Client: The target is a MarR family transcriptional regulator from Emcibacter: MKDPDNNRQKRGGRVTGRREPMIKKNKKTAIGDITPQEARAMVLVQNVLALRHRLYRMASEAAPDHNLKSSELALIVSLGRNGTQSMSDLAKACFFSPPNATYIVSSLEKKGLVKRERSDKSSRVVYVNLTPAGEAVFETAFPQIVAKFRTFFDKRLSLEQMDYLELLLGQLVSD

The starting binder is a nanobody, numbered sequentially along its chain: EVQLVESGGGVVQPGGSLRLSCVASRILVSKVAMAWYRQTPGNQRDWLATINSKGYLNYADSVKGRFTVSRDNAKNTVYLQMNSLRPEDTALYYCRDRGFGYWGQGTLVTVSS

In silico complex, binder last:
Amino acid sequence: MKDPDNNRQKRGGRVTGRREPMIKKNKKTAIGDITPQEARAMVLVQNVLALRHRLYRMASEAAPDHNLKSSELALIVSLGRNGTQSMSDLAKACFFSPPNATYIVSSLEKKGLVKRERSDKSSRVVYVNLTPAGEAVFETAFPQIVAKFRTFFDKRLSLEQMDYLELLLGQLVSD
Amino acid sequence: EVQLVESGGGVVQPGGSLRLSCVASRILVSKVAMAWYRQTPGNQRDWLATINSKGYLNYADSVKGRFTVSRDNAKNTVYLQMNSLRPEDTALYYCRDRGFGYWGQGTLVTVSS
């Protein structure tokens, strides 16, 4: 079963090249019109989503080497990086819906790569851990993924640009 | 940049105990998952134990019940208490930051009579 969230993001790639601005630009405040600031926000959103998709696909290239689907590898990487997580935290970290996260965890458990711990001490929280086999997958796949990301950024951005991008993204994702 | 410095290795007899320390700089051990590994010559590093930012612990079956991971946030240090040591525990021991992937240089543990 494929990860349906990835299929939902089949929007086109980022816009390349710039269109010349109109000779006159007026700030619009009328109902029904998009202001230049609103238009820029939509371009930024589009580009962030396209980048997220591209990075996800790059990381996913390691999945077939381990007989895993892309979503399964993502879950293993999250558990490897963060250690034990509740089902809800794991779903949030991987951007999966709760039912999809449960399905993927069940699949990985059948493969012997993760283990669920359900506290029957009146707790409804389910925790997920990597098994030793899951740890071995993480240890092989994670360096491959990191190397792909390093190469991707190194080819496209200078060190100064990466520093600035890191700062800006940090501002946007924090409260 | 992040630095991880292990210490506490040495020579010990079978059945003995050692406590390893991993002092971190430029990261907070309370904010990331930290793990211990070991490596024998010619082999890959084996995962032994993890303590995550919320304090949850996970151990490899080979060391469960004998090894304990703990952390002292004030000293920014992670520990590996090793009890009931066996000759097959002889290895180079590493700590690792799982969030960013930094490794220490390792500390040698030798278990022999």

Consultant: All the structures and binding effects here are computed predictions, not measurements.

Client: Does the binder mutant N52S/R96T/R98L/G99K bind more tightly than the starting design?

Consultant: No, predicted binding is far weaker. Originally, binder R96 and R98 form salt bridges with target E139 and E135, respectively, while binder N52 hydrogen-bonds to the backbone of target T84. Removing both arginines may leave those acids without partners, but the mutant has no reliable pose, and no single substitution can be blamed.

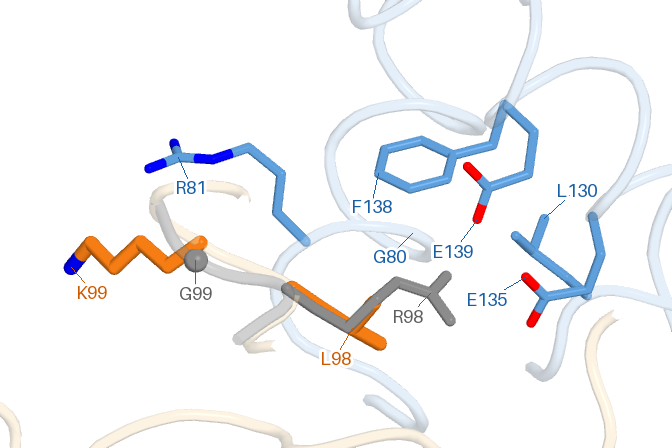
R98L/G99K overlaid on the earlier pose near target R81, E135 and E139, with old side chains gray, new ones orange and target residues blue. Each close-up shows one of several predicted models, with close polar atoms joined by dashes; the text follows the consensus of the predictions, so the two can differ.

Client: If we swap in N52Y/R96H, does the binder hold on any differently?

Consultant: Yes, its predicted hold is far weaker. Tyrosine may be too bulky where binder N52 meets the backbone of target T84, and histidine, short and mostly neutral, is a poor stand-in for arginine against target E139. The mutant cannot be placed confidently, so both ideas are inferences.

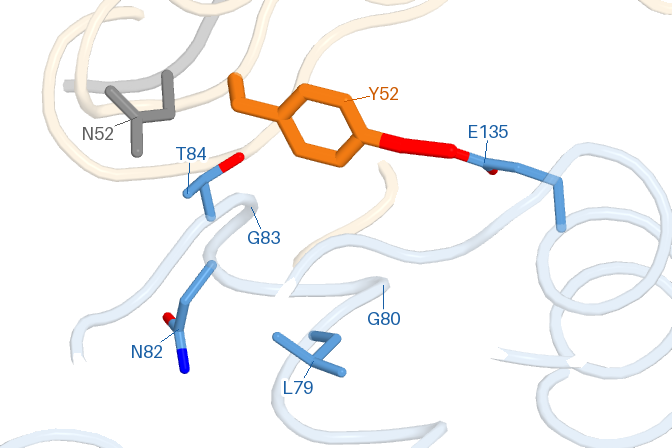
N52Y near target N82, G83 and T84.

Client: I'm curious whether G99S leaves the target bound more firmly.

Consultant: No, about as firmly in the predictions. The binder backbone keeps its hydrogen bond to target R81, and serine adds one to that residue's backbone. Binder N58 also gains bonds to target T84 and N129. These bring no clear benefit, so the starting design stays.

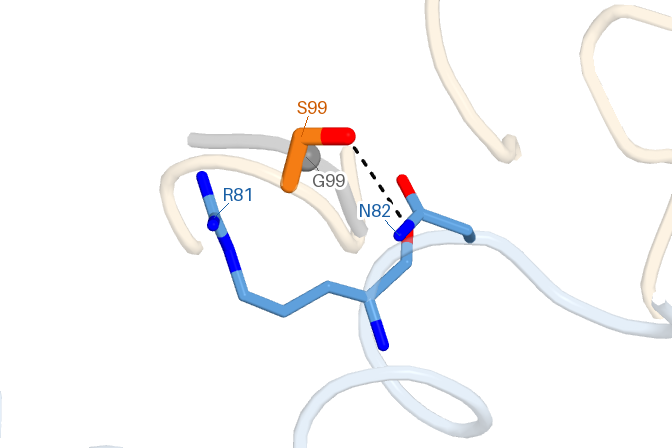
G99S beside target R81 and N82.

Client: Sort A33N into a bin: stronger binder, weaker binder or no change.

Consultant: Stronger binder, as modelled. Alanine only rests against target N82. Asparagine keeps that contact, reaches target R81 and hydrogen-bonds to the backbone of target G80. A modestly longer polar side chain seems to suit this helix end, where backbone groups can be left available. A33N becomes the running best.

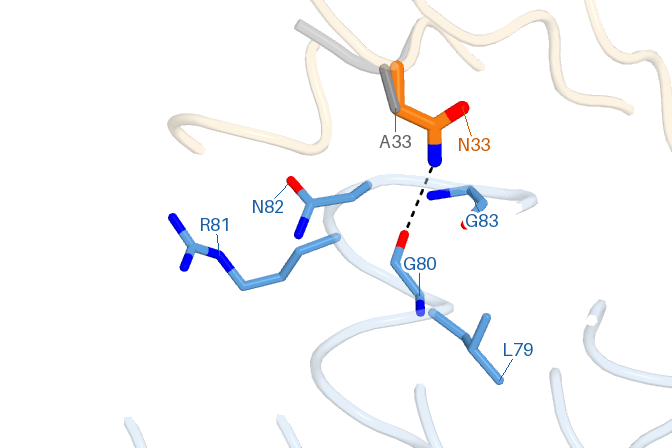
A33N beside target G80, R81 and N82.

Client: How does adding G99S now stack up against the running best?

Consultant: Roughly level on predicted binding. Serine supplements glycine's hydrogen bond to target R81 with bonds to its backbone, while binder W47 loses contact with target E135. The substitution is not kept.

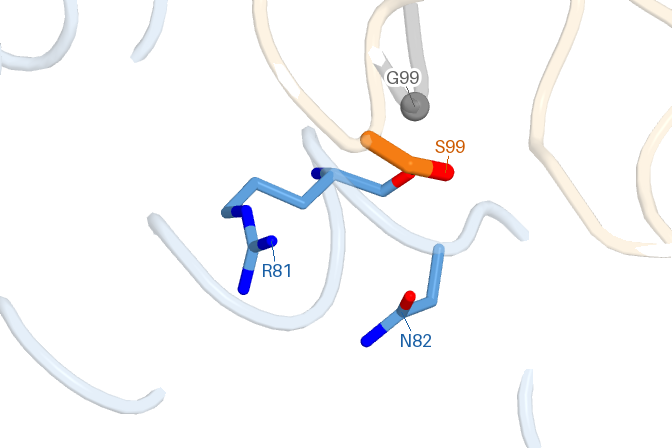
G99S with target R81 and N82.

Client: Does Y56F/G99S bind more tightly than the running best?

Consultant: Yes, it is predicted to bind more tightly. Binder F56 still lies against target T84 and Y127, but lacks the hydroxyl that bonded to Y127. Serine again bonds to the backbone of target R81. Since G99S alone is neutral, the gain probably involves Y56F, by itself or together with serine, and the ring appears to matter more than its hydroxyl. Both substitutions carry forward.

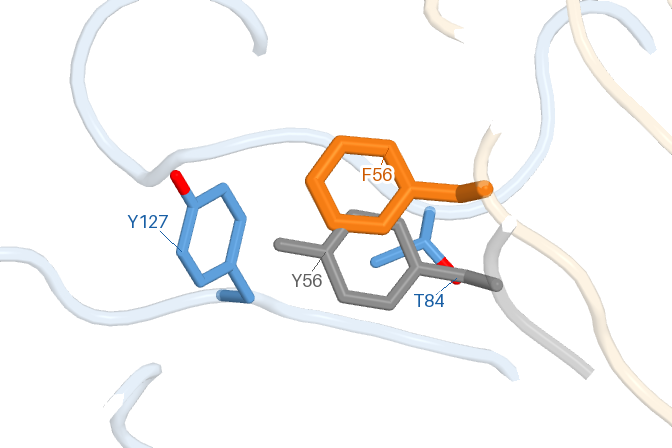
Y56F against target T84 and Y127.

Client: Does swapping in N33W/K54H/N58H/F100R change the binder's hold?

Consultant: Yes, the computed hold is much weaker, with no dependable pose. Tryptophan may crowd the spot where binder N33 bonds to target G80. The histidines replace a salt bridge to target D89 and hydrogen bonds to target T84 and N129, and arginine could bring like charge near target R81. Any of these might contribute.

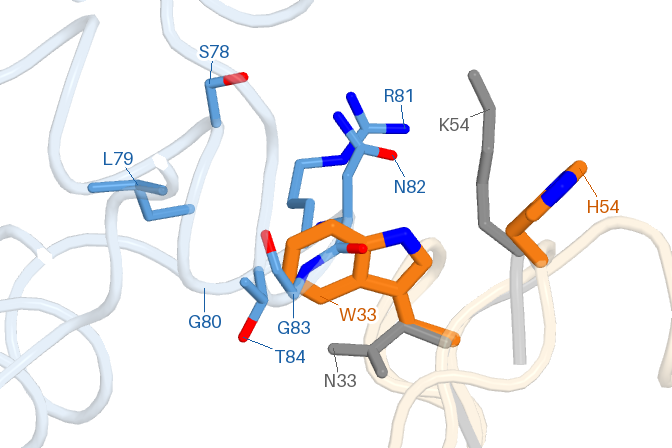
N33W/K54H overlaid on the earlier pose near target G80, R81, N82 and T84.

Client: Would F100I leave the target bound more firmly?

Consultant: No, it is expected to be about as firm. Phenylalanine grazes target R81, whereas isoleucine grazes target F142, so the position looks peripheral. Binder R98 gains a salt bridge to target E139, among other small shifts, without evident benefit. The running best stands.

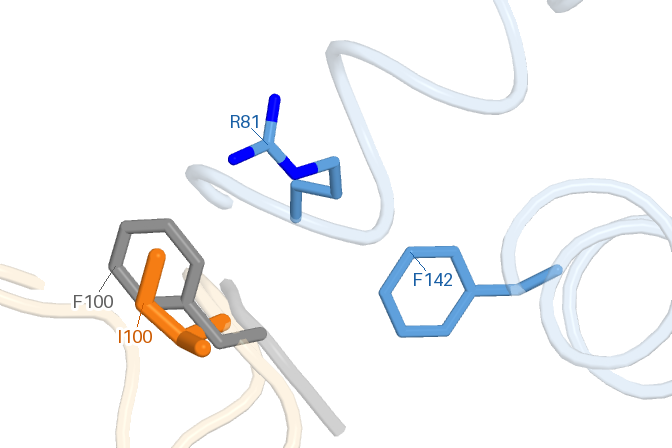
F100I near target R81 and F142.

Client: Which bin takes K54R/S99Y: stronger, weaker or no change?

Consultant: No change in predicted binding. Arginine preserves lysine's salt bridge to target D89. Tyrosine trades serine's side-chain hydrogen bond for packing against target R81 and N82, while the bond from the binder backbone persists. Neither substitution is kept.

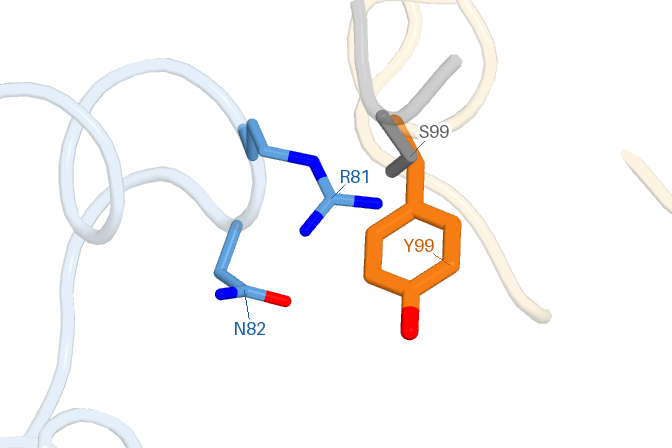
S99Y beside target R81 and N82.

Client: How does S99L compare with the running best?

Consultant: Roughly level, by prediction. Leucine likewise gives up serine's side-chain bond and leans on target R81. The binder's backbone bond to R81 survives with glycine, serine, tyrosine and leucine, which may explain the tolerance. Serine stays.

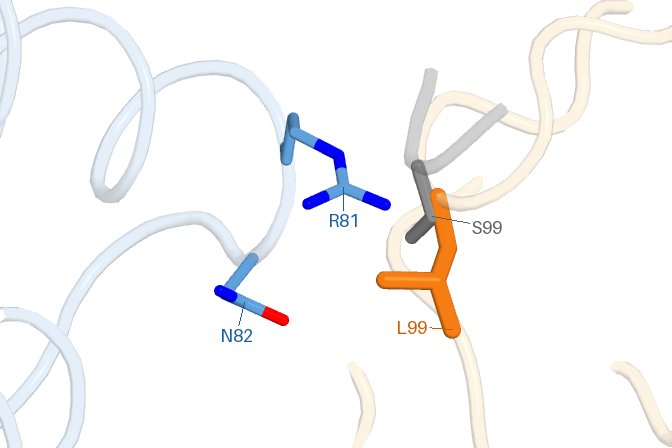
S99L beside target R81 and N82.

Client: Does K54F/F100L bind more tightly than the running best?

Consultant: No, modelled binding is weaker. Binder F54 loses the salt bridge to target D89 and only brushes it and T84, while binder L100, like phenylalanine, hardly reaches target R81. Trading a charged residue for a hydrophobic ring with little to pack against may be the cost, though neither substitution is tested alone.

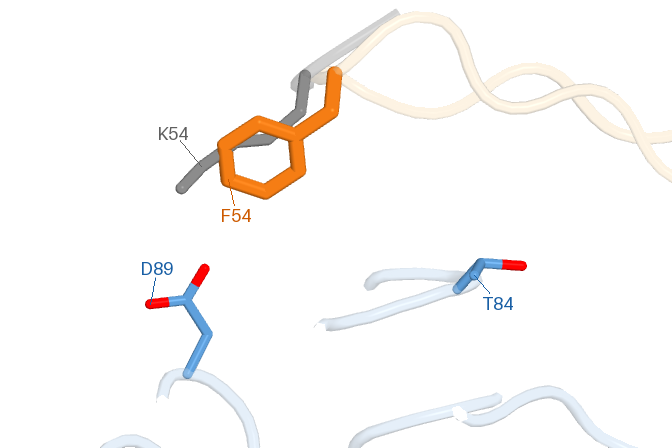
K54F near target T84 and D89.

Client: With L57I swapped in, does the binder hold on differently?

Consultant: Not really; the predicted hold is about the same. Neither leucine nor isoleucine makes lasting contact with the target here, and the substitution is dropped.

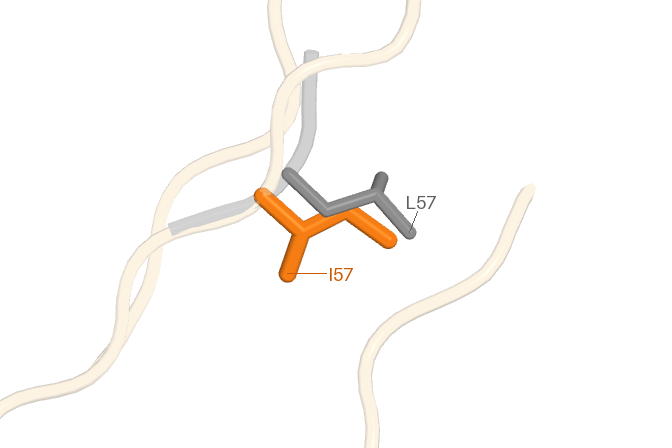
L57I, with no target residue close enough to draw.

Client: I wonder whether K54G/N58Y/R98S/F100L leaves the target bound more firmly.

Consultant: No, far less firmly in the predictions. Binder R98 normally bonds to the backbone of target G80, lies against target F138 and pairs with target E135. Serine has neither the reach nor the charge for all that. It is a plausible cause, but the other substitutions and the lack of a trustworthy pose leave this open.

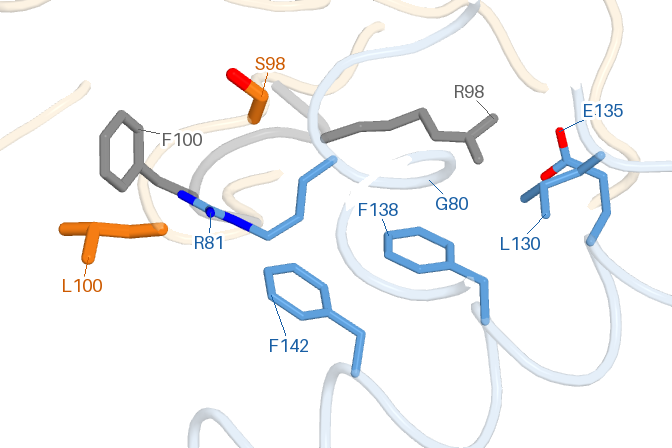
R98S/F100L overlaid on the earlier pose near target G80, R81, E135 and F138.

Client: Is L28T a stronger binder, a weaker binder or no change?

Consultant: No change is predicted. Binder position 28 has no persistent target contact with either side chain, which probably explains why added polarity matters little. Leucine stays.

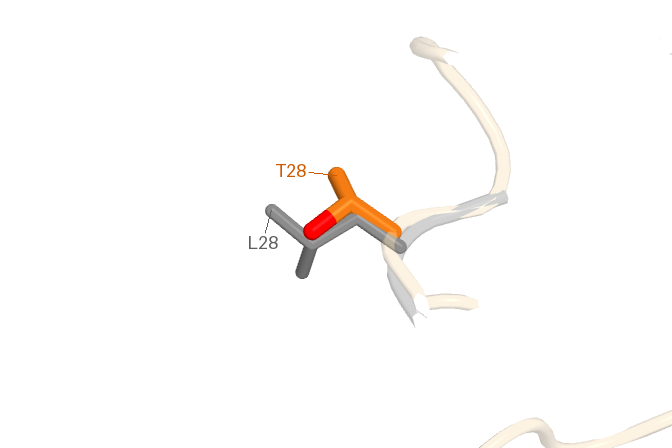
L28T, with no target residue near enough to show.

Client: How does V32N/K54E/N58K/F100I stack up against the running best?

Consultant: Ahead of it on predicted binding, though the local contacts don't explain why. Binder position 32 still makes no steady contact, and E54 replaces the salt bridge to target D89 with like charge. Binder K58 loses asparagine's hydrogen bonds to target T84 and N129, and binder I100 only skims target F142 and V146.

Elsewhere, binder R26 gains a salt bridge to target E166 and binder R98 gains one to target E139, although binder Y37 and R98 lose some packing. The new pairings may outweigh the losses. All four substitutions carry forward, with none individually credited.

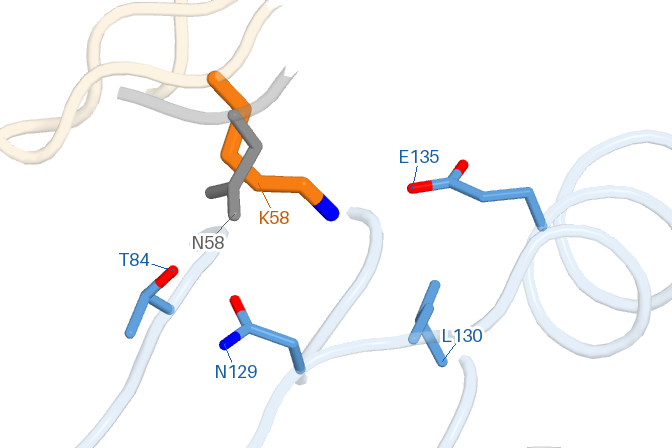
N58K near target T84, N129, L130 and E135.

Client: Does N33A/E54K/S99A/I100F bind more tightly than that running best?

Consultant: No, computed binding is weaker. The alanines remove side-chain hydrogen bonds to the backbones of target G80 and R81, and binder R26 loses its bridge to target E166. Binder F100 makes only glancing contact. Binder K54 regains its bridge to target D89, evidently without compensating. Losing binder N33 is a reasonable suspect, given its earlier benefit alone.

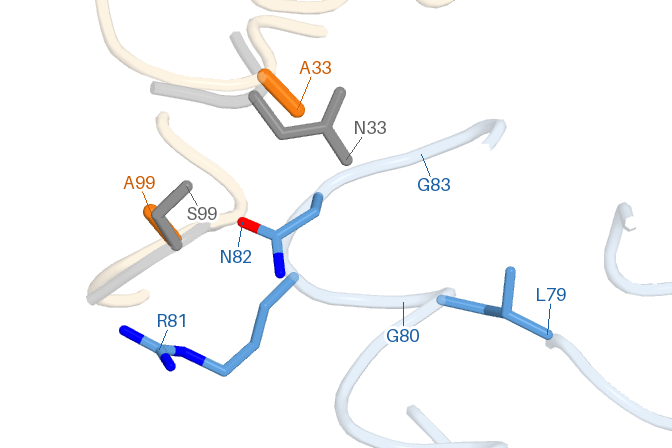
N33A/S99A near target G80, R81 and N82.

Client: Which design is best overall?

Consultant: The one carrying V32N/A33N/K54E/Y56F/N58K/G99S/F100I: EVQLVESGGGVVQPGGSLRLSCVASRILVSKNNMAWYRQTPGNQRDWLATINSEGFLKYADSVKGRFTVSRDNAKNTVYLQMNSLRPEDTALYYCRDRSIGYWGQGTLVTVSS

It is predicted to bind far better than the start, with moderate confidence in the modelled interface.

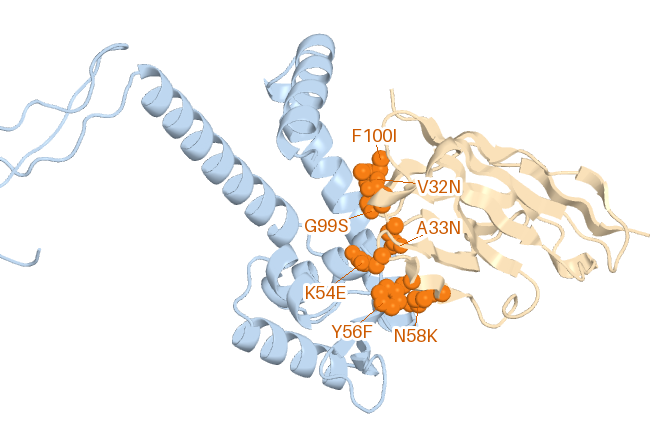
The final complex, with the target pale blue, the binder pale orange and side chains that differ from the start as orange spheres.

Client: What does this target want from a binder?

Consultant: The predictions favor hydrogen bonds to the target backbone from G80 to T84. Binder N33 has the clearest support, and binder N52 bonds to the same stretch. They also favor arginines at binder positions 96 and 98, facing target E135 and E139, with binder Y37 bonding to E139 as well. At binder position 56, an aromatic ring against target T84 and Y127 appears to need no hydroxyl.

Binder position 99 accepts several side chains, and position 100 takes phenylalanine or isoleucine. The salt bridge to target D89 is dispensable in the best combination, where binder R26 pairs with target E166. The predictions argue against removing the binder's R96 or R98, or putting bulky rings at its positions 33 and 52, though these warnings all come from mutants with several substitutions.